Side-chain changes in a nanobody designed against a Thalassotalea DUF7793 protein

Target, a DUF7793 domain-containing protein from Thalassotalea: MIQNQHGCVHIECQGNIIIATLTGAFNDLGANTYAQGVEKVVESFHENKYAILVDNTKLEGGTPEAYQIVEQHNQWLNSTSLVAKAFVVRSEVTTNLIKSLSPSVNQQTTKSFNEKSEAMKWLQTLLK

Starting nanobody, numbered sequentially along the chain: QVQLVESGGRLVQTGGSLRLSCAASGDTLNNYLVGWFRQAPGKEREFVAAIRWYLGLTYYADSVAGRFTISRDNAKNTVALQMNSLKPEDTAIYYCAALRGTVNRKDADYWGQGTQVTVSS

The two are predicted to dock like this:
């Protein structure tokens, strides 16, 4: 069975900070696009320390299958040189749900922010 | 734990093709990169190709890009390396490997026993 991707992913880098913007509701195909996009960038850093900013301000949720992919992605990240992950959210409820559905996030250094600029400052400080 | 068993290595002529296979057993490979490293006599072991098991994302060394294709068969729990346009420089022992993290790591978490590929001129 072939299904259409749900959820929109935009990925960019500023130095060693990966900035992922997630929009809409995600199915497994959308989550896989997100995970593959981030993992490809991580590979390009060649074991150098890096950080991730995930902009979830327009995230509308995901299917159980999408969160399974996110959990496998986070297990992989925990074997890399990830220093910290910042969540940009409108509510900590979003972050708490993500941590509940992907327990491997709890092994990461994470913090939630209402503003992208403050998240960037925090990550830049930790990368020094 | 993961066990990896390679097969398919043999002697081929320059310009030939060869398919290597790696059978995996044990724990799930979902959070692993699975792929191939090779070691020629007197040289350090080098990365060849890998696939991110559950995502399907592939990686290739520059020296083999466009000539080799890595694939997986989820039903048979195998990884295959299709090697085309073989050159004498491809002569090596090819090791199947499973690793977490990036392919730039010096070591994998699990290694196969190796299979010899020899490309004659």
């Amino acid at each position: 069975m072939i299904q259409n991707q749900h959820g929109c992913v935009h990925i960019e880098c500023q130095g060693n900070i990966i900035i992922a913007t997630l929009t809409g509701a995600f199915n497994d195909l959308g989550a896989n696009t997100y995970a593959q996009g981030v993992e490809k960038v991580v590979e390009s850093f060649h074991e150098n320390k890096y950080a991730i900013l995930v902009d979830n301000t327009k995230l509308e949720g995901g299917t159980p299958e999408a969160y399974q992919i996110v959990e496998q992605h986070n297990q992989w990240l925990n074997s890399t040189s990830l220093v910290a992950k910042a969540f940009v959210v409108r509510s900590e409820v979003t972050t708490n749900l993500i941590k509940s559905l992907s327990p491997s996030v709890n092994q990461q250094t994470t913090k939630s922010f209402n503003e992208k600029s403050e998240a960037m400052k925090w990550l830049q400080t930790l990368l020094k | 734990q993961v066990q990896l068993v390679e097969s398919g290595g043999r002697l081929v002529q320059t310009g030939g093709s060869l398919r290597l296979s790696c059978a995996a057993s044990g724990d799930t490979l979902n959070n692993y990169l699975v792929g191939w490293f090779r070691q020629a006599p007197g040289k350090e072991r080098e990365f060849v190709a890998a696939i991110r098991w559950y995502l399907g994302l592939t990686y290739y060394a520059d020296s083999v890009a466009g000539r080799f294709t890595i694939s997986r068969d989820n039903a048979k729990n195998t990884v295959a390396l299709q090697m085309n346009s073989l050159k004498p420089e491809d002569t090596a022992i090819y090791y199947c490997a499973a690793l977490r993290g990036t392919v730039n790591r010096k070591d994998a978490d699990y290694w196969g026993q190796g299979t010899q590929v020899t490309v004659s001129s």

All structures and binding effects here are computed, not measured.

Would L55F, in the binder's CDR2, give a firmer hold on the target?

Result: Yes, the predicted hold is firmer. Leucine lies against target A35, Q36 and E39, with a backbone hydrogen bond to Q36. Phenylalanine gives up that bond and the E39 contact but reaches I69 and H73, probably filling this helical surface better. Binder Y54 leaves target I69, while binder T102 gains target T80. This design becomes the parent, the base for the next step.

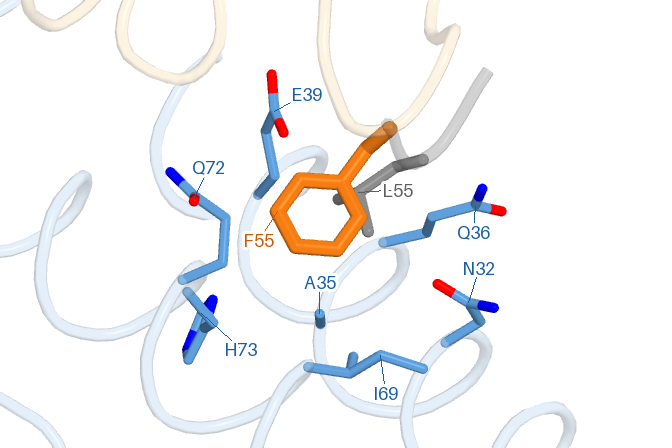
L55F near target A35, Q36, I69 and H73, with the old side chain gray, the new one orange and target residues blue. In every panel, a dashed line is a polar contact in that particular model; the discussion ignores those that don't recur across predictions.

Should N104I, in CDR3, be considered a gain-of-binding change?

Result: No, it loses a great deal of predicted binding. The asparagine only grazes target E47, yet with isoleucine the binder cannot be placed reliably. So faint a contact does not explain the loss. The parent stays.

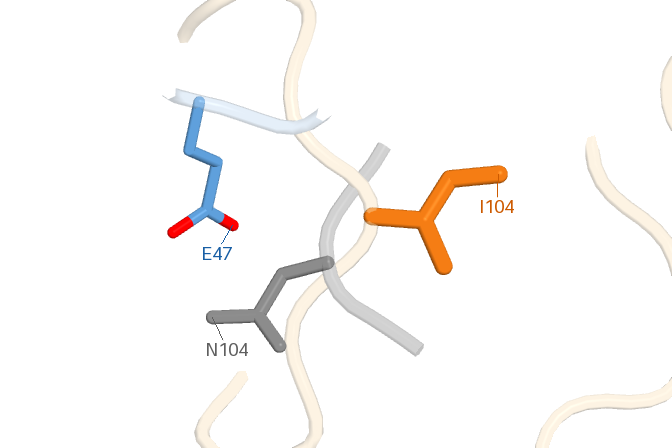
N104I beside target E47, with the variant overlaid on the parent's pose.

Does V103I, in CDR3, weaken binding?

Result: No, it is predicted to strengthen it. Both residues rest against target E43 and hydrogen-bond to it through the backbone. The extra carbon may make the fit snugger, though the contacts show no difference. V103I joins the parent.

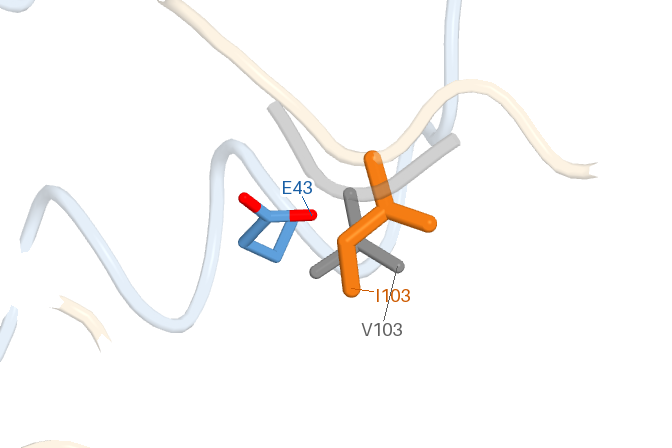
V103I beside target E43.

What's the binding outcome of N30P, in CDR1?

Result: A large predicted reduction. Asparagine's backbone hydrogen bond to target Q72 gives way to a glancing contact. Binder N31 also loses its bond to Q72, and binder F55 and T102 come off target Q36 and W76, respectively. New contacts, from binder Y54 to target I69 and from F55's backbone to target N32, do not compensate. Proline, rigid and lacking a backbone NH, may distort the loop. The change is dropped.

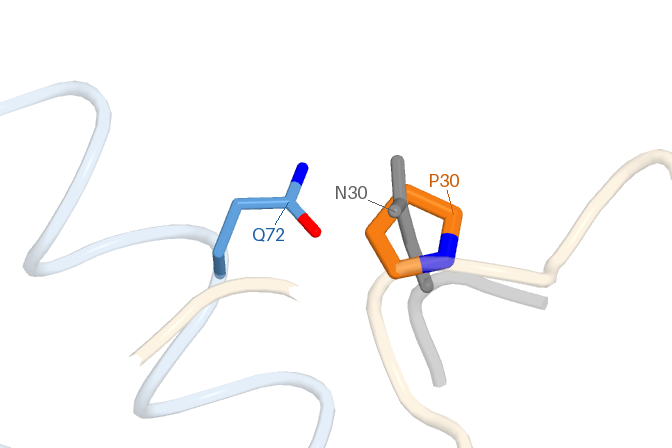
N30P beside target Q72.

What happens to affinity when L33R is introduced into CDR1?

Result: Predicted affinity falls. Leucine has no lasting contact with the target, whereas arginine forms a salt bridge with target E43 and leans on W76. These apparent gains leave the decline unexplained, though stripping water from a charged group may cost more than the bridge repays. The parent keeps leucine.

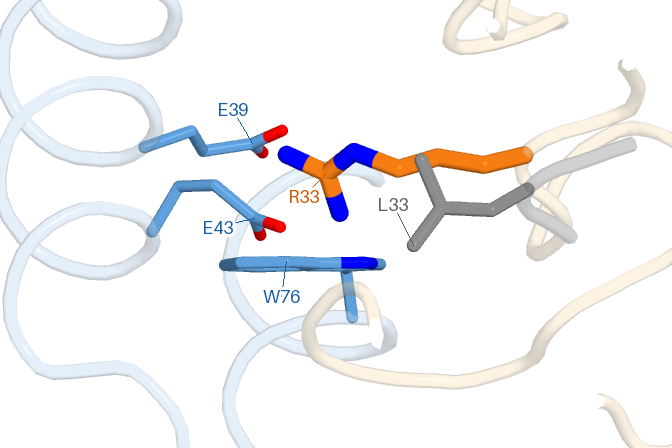
L33R near target E39, E43 and W76.

Would L33Y, at the same position, disrupt binding?

Result: No, it enhances modelled binding. Where leucine made no stable contact, tyrosine hydrogen-bonds to target E43 and presses against E43 and W76, although binder N31 loses its bond to target Q72. Arginine reached the same residues, which suggests that a neutral ring with a hydroxyl suits this spot better than a flexible, charged chain. L33Y is carried forward.

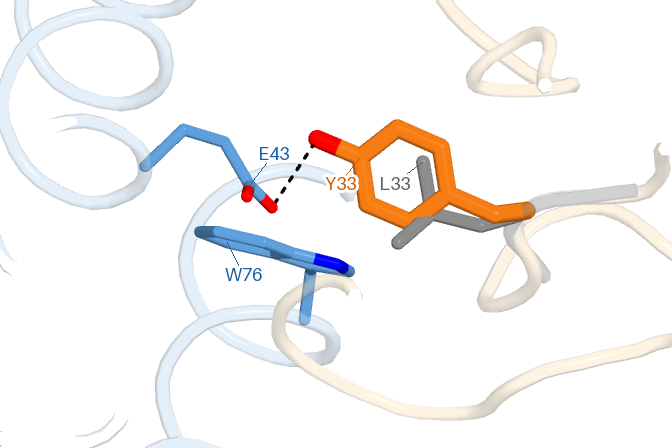
L33Y beside target E43 and W76.

With L57E in CDR2, would the binder grip the target more firmly?

Result: No, far less firmly in the prediction. Leucine nestles against target Q36 and K40, while glutamate merely brushes them, and binder F55 loses target H73. Despite its positive charge, K40 seems more useful here for its hydrocarbon stem. Leucine stays.

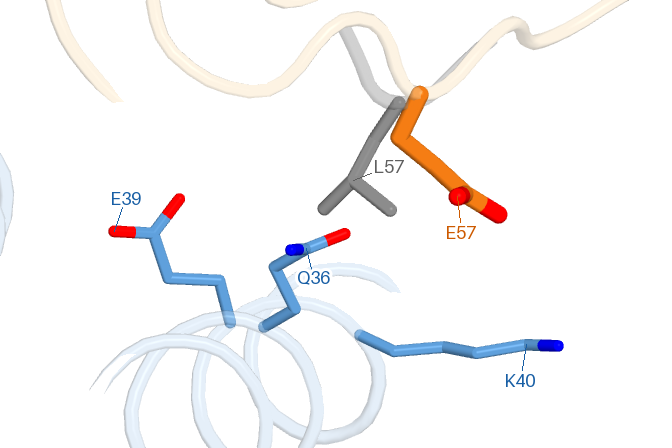
L57E near target Q36, E39 and K40.

Does Y59M, in CDR2, count as a gain-of-binding change?

Result: No, it loses predicted binding. Tyrosine lies against target E43, but methionine finds no consistent partner, and binder L57 slips off target Q36. The rigid ring probably offers a surface that a flexible chain cannot. The parent is unchanged.

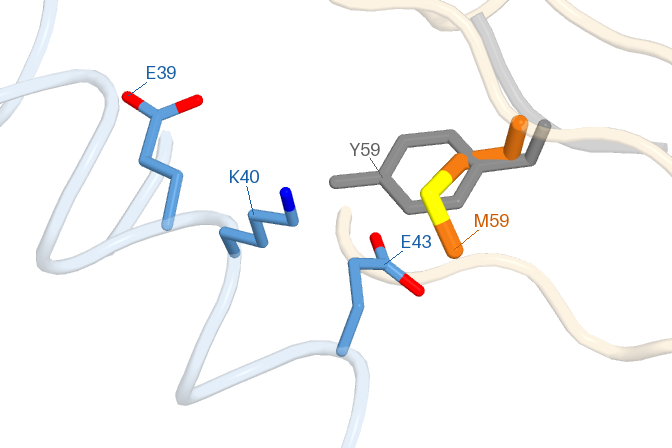
Y59M near target E39, K40 and E43.

Does F55P, in CDR2, weaken binding?

Result: Yes, severely, according to the prediction. In the current parent, phenylalanine spans target A35, Q36, E39, I69 and H73; with proline, no dependable bound arrangement emerges. Proline is likely too small to cover this patch and may also bend the loop. The change is discarded.

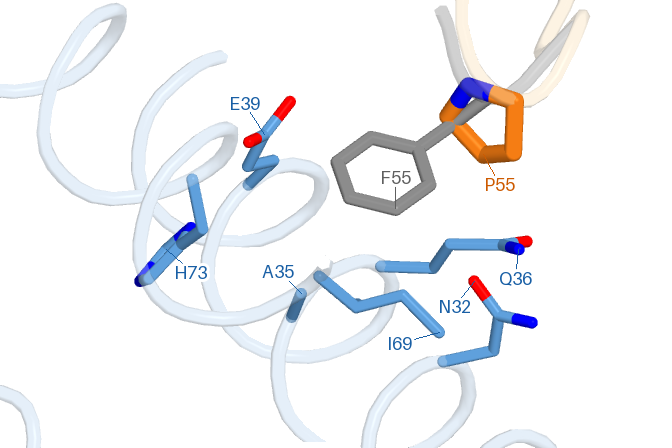
F55P near target A35, Q36, E39, I69 and H73, with the variant overlaid on the parent's pose.

What's the binding outcome of L57H, in CDR2?

Result: A predicted reduction. Histidine keeps leucine's contact with target Q36 and adds a hydrogen bond to it, but loses K40, while binder F55 picks up target N32. As with glutamate, a polar group appears to be a poor trade for nonpolar contact with K40. Leucine is retained.

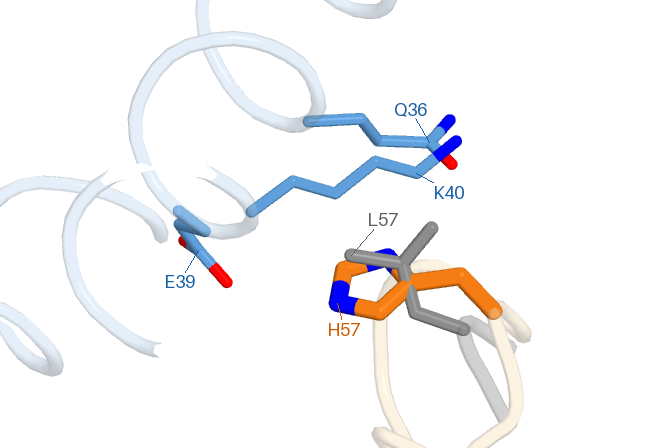
L57H near target Q36, E39 and K40.

What happens to affinity when G101S enters CDR3?

Result: Predicted affinity falls steeply. Glycine's backbone hydrogen-bonds to target W76, and the serine variant has no trustworthy placement on the target. This close approach may leave no room for a side chain, or may need a backbone shape that favors glycine. The parent stands.

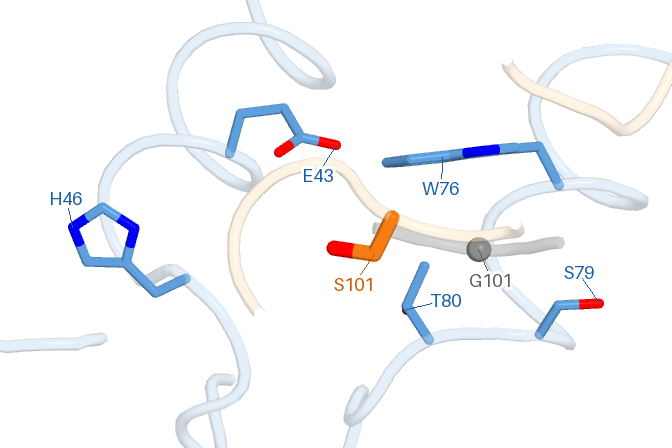
G101S near target W76, S79 and T80, with the variant overlaid on the parent's pose.

Would N104L, in CDR3, disrupt binding?

Result: Yes, modelled binding is heavily disrupted. In the current parent, asparagine touches target E47 and hydrogen-bonds to it. Leucine cannot make that side-chain bond and only skims target E43, while binder F55 and T102 lose target H73 and T80, respectively. Together with the isoleucine result, this suggests the position needs a polar group. Asparagine stays.

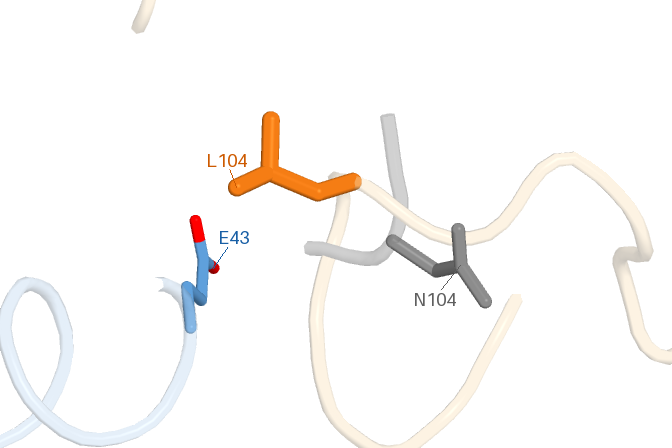
N104L near target E43, with the parent overlaid on the variant's pose.

Would R52F, in CDR2, make the binder hold on more firmly?

Result: No, the predicted hold is much weaker. Arginine forms a salt bridge with target E39 and lies against W76; with phenylalanine, the binder's position becomes uncertain. A ring might still suit W76, but cannot pair with the acid, which is the likely trouble. Arginine is kept.

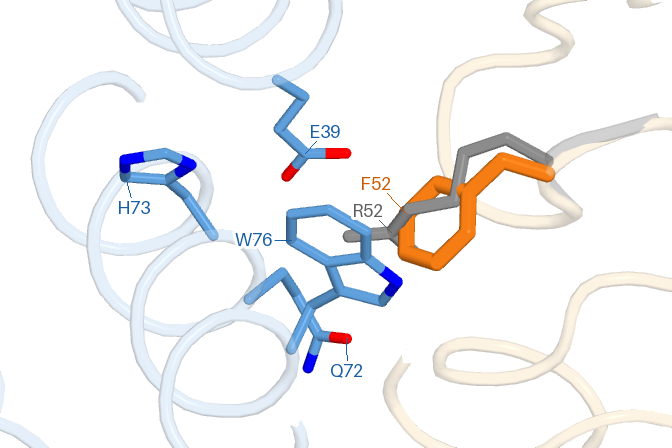
R52F near target E39 and W76, with the variant overlaid on the parent's pose.

Should L57D, in CDR2, be considered a gain-of-binding change?

Result: No, predicted binding drops sharply. Leucine sits against target Q36 and K40, whereas aspartate yields no credible complex. Both acids fare worse than histidine, so repulsion from nearby target E39 may compound the loss of nonpolar surface. The parent remains as it was.

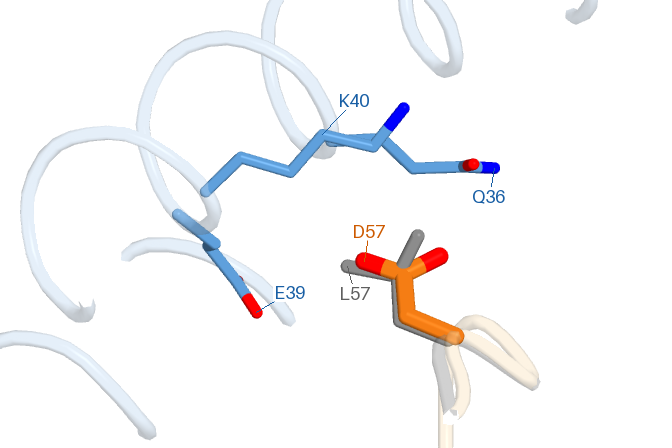
L57D near target Q36, E39 and K40, with the variant overlaid on the parent's pose.

Does F55W, in CDR2, weaken binding?

Result: Yes, the predicted loss is large. Tryptophan keeps phenylalanine's contacts with target A35, Q36, E39 and I69, adds N32 and hydrogen-bonds to E39, but loses H73. The contacts alone hardly explain so big a drop; the larger ring may fit poorly where phenylalanine also outdoes the smaller leucine and proline. Phenylalanine stays.

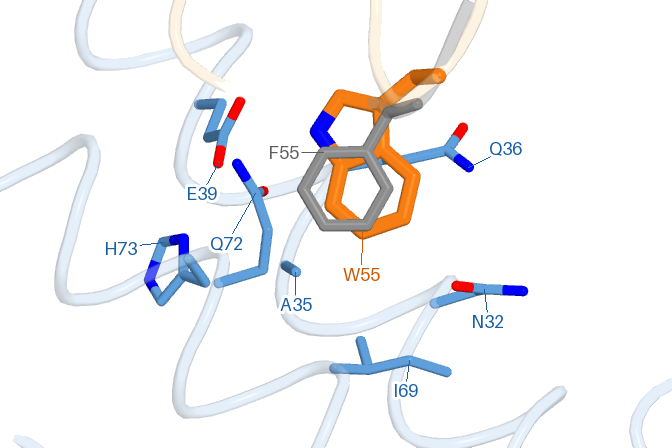
F55W near target N32, A35, Q36, E39, I69 and H73.

What's the binding outcome of L99I, in CDR3?

Result: A predicted improvement. Neither residue makes sustained contact with the target, so the interface offers no direct explanation. Isoleucine, branched close to the backbone, may help hold the loop in shape. The change is kept.

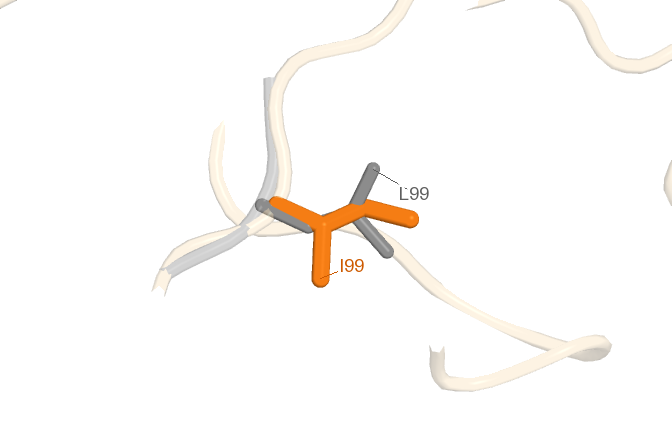
L99I, with no target residue close enough to draw.

The best design overall carries L33Y, L55F, L99I and V103I. It is predicted to bind far better than the starting nanobody, with a confidently modelled interface.

Final sequence: QVQLVESGGRLVQTGGSLRLSCAASGDTLNNYYVGWFRQAPGKEREFVAAIRWYFGLTYYADSVAGRFTISRDNAKNTVALQMNSLKPEDTAIYYCAAIRGTINRKDADYWGQGTQVTVSS

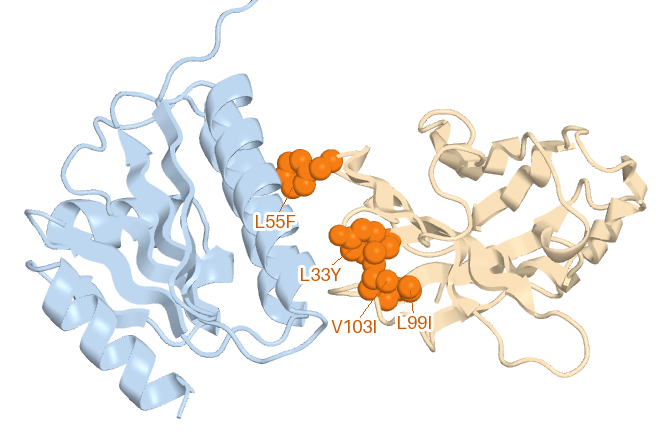
The final complex, with the target pale blue, the binder pale orange and side chains that differ from the start as orange spheres.

What does this target want from a binder?

The predictions favor close-fitting nonpolar and aromatic side chains along its helices, with polar partners for its acids. In CDR2, that means phenylalanine at 55 over target A35, I69 and H73, leucine at 57 against target Q36 and K40, and arginine at 52 paired with target E39. Target E43 is best met by binder tyrosines at 33 and 59 and isoleucine at 103. Target W76 is engaged by binder Y33, R52, T102 and the backbone of G101. Asparagine is favored at binder 104, beside target E47, and isoleucine at 99, away from direct contact. Binder N31, Y54 and R100 also meet target Q75, Q72 and S79, respectively, but no alternatives were tried there.

The predictions disfavor proline at binder positions 30 and 55, tryptophan at 55, acids or histidine at 57, methionine at 59, serine at 101, and hydrophobic replacements at 52 and 104. They also caution against chasing polar bonds alone: arginine at 33, histidine at 57 and tryptophan at 55 each add one, yet each lowers predicted binding.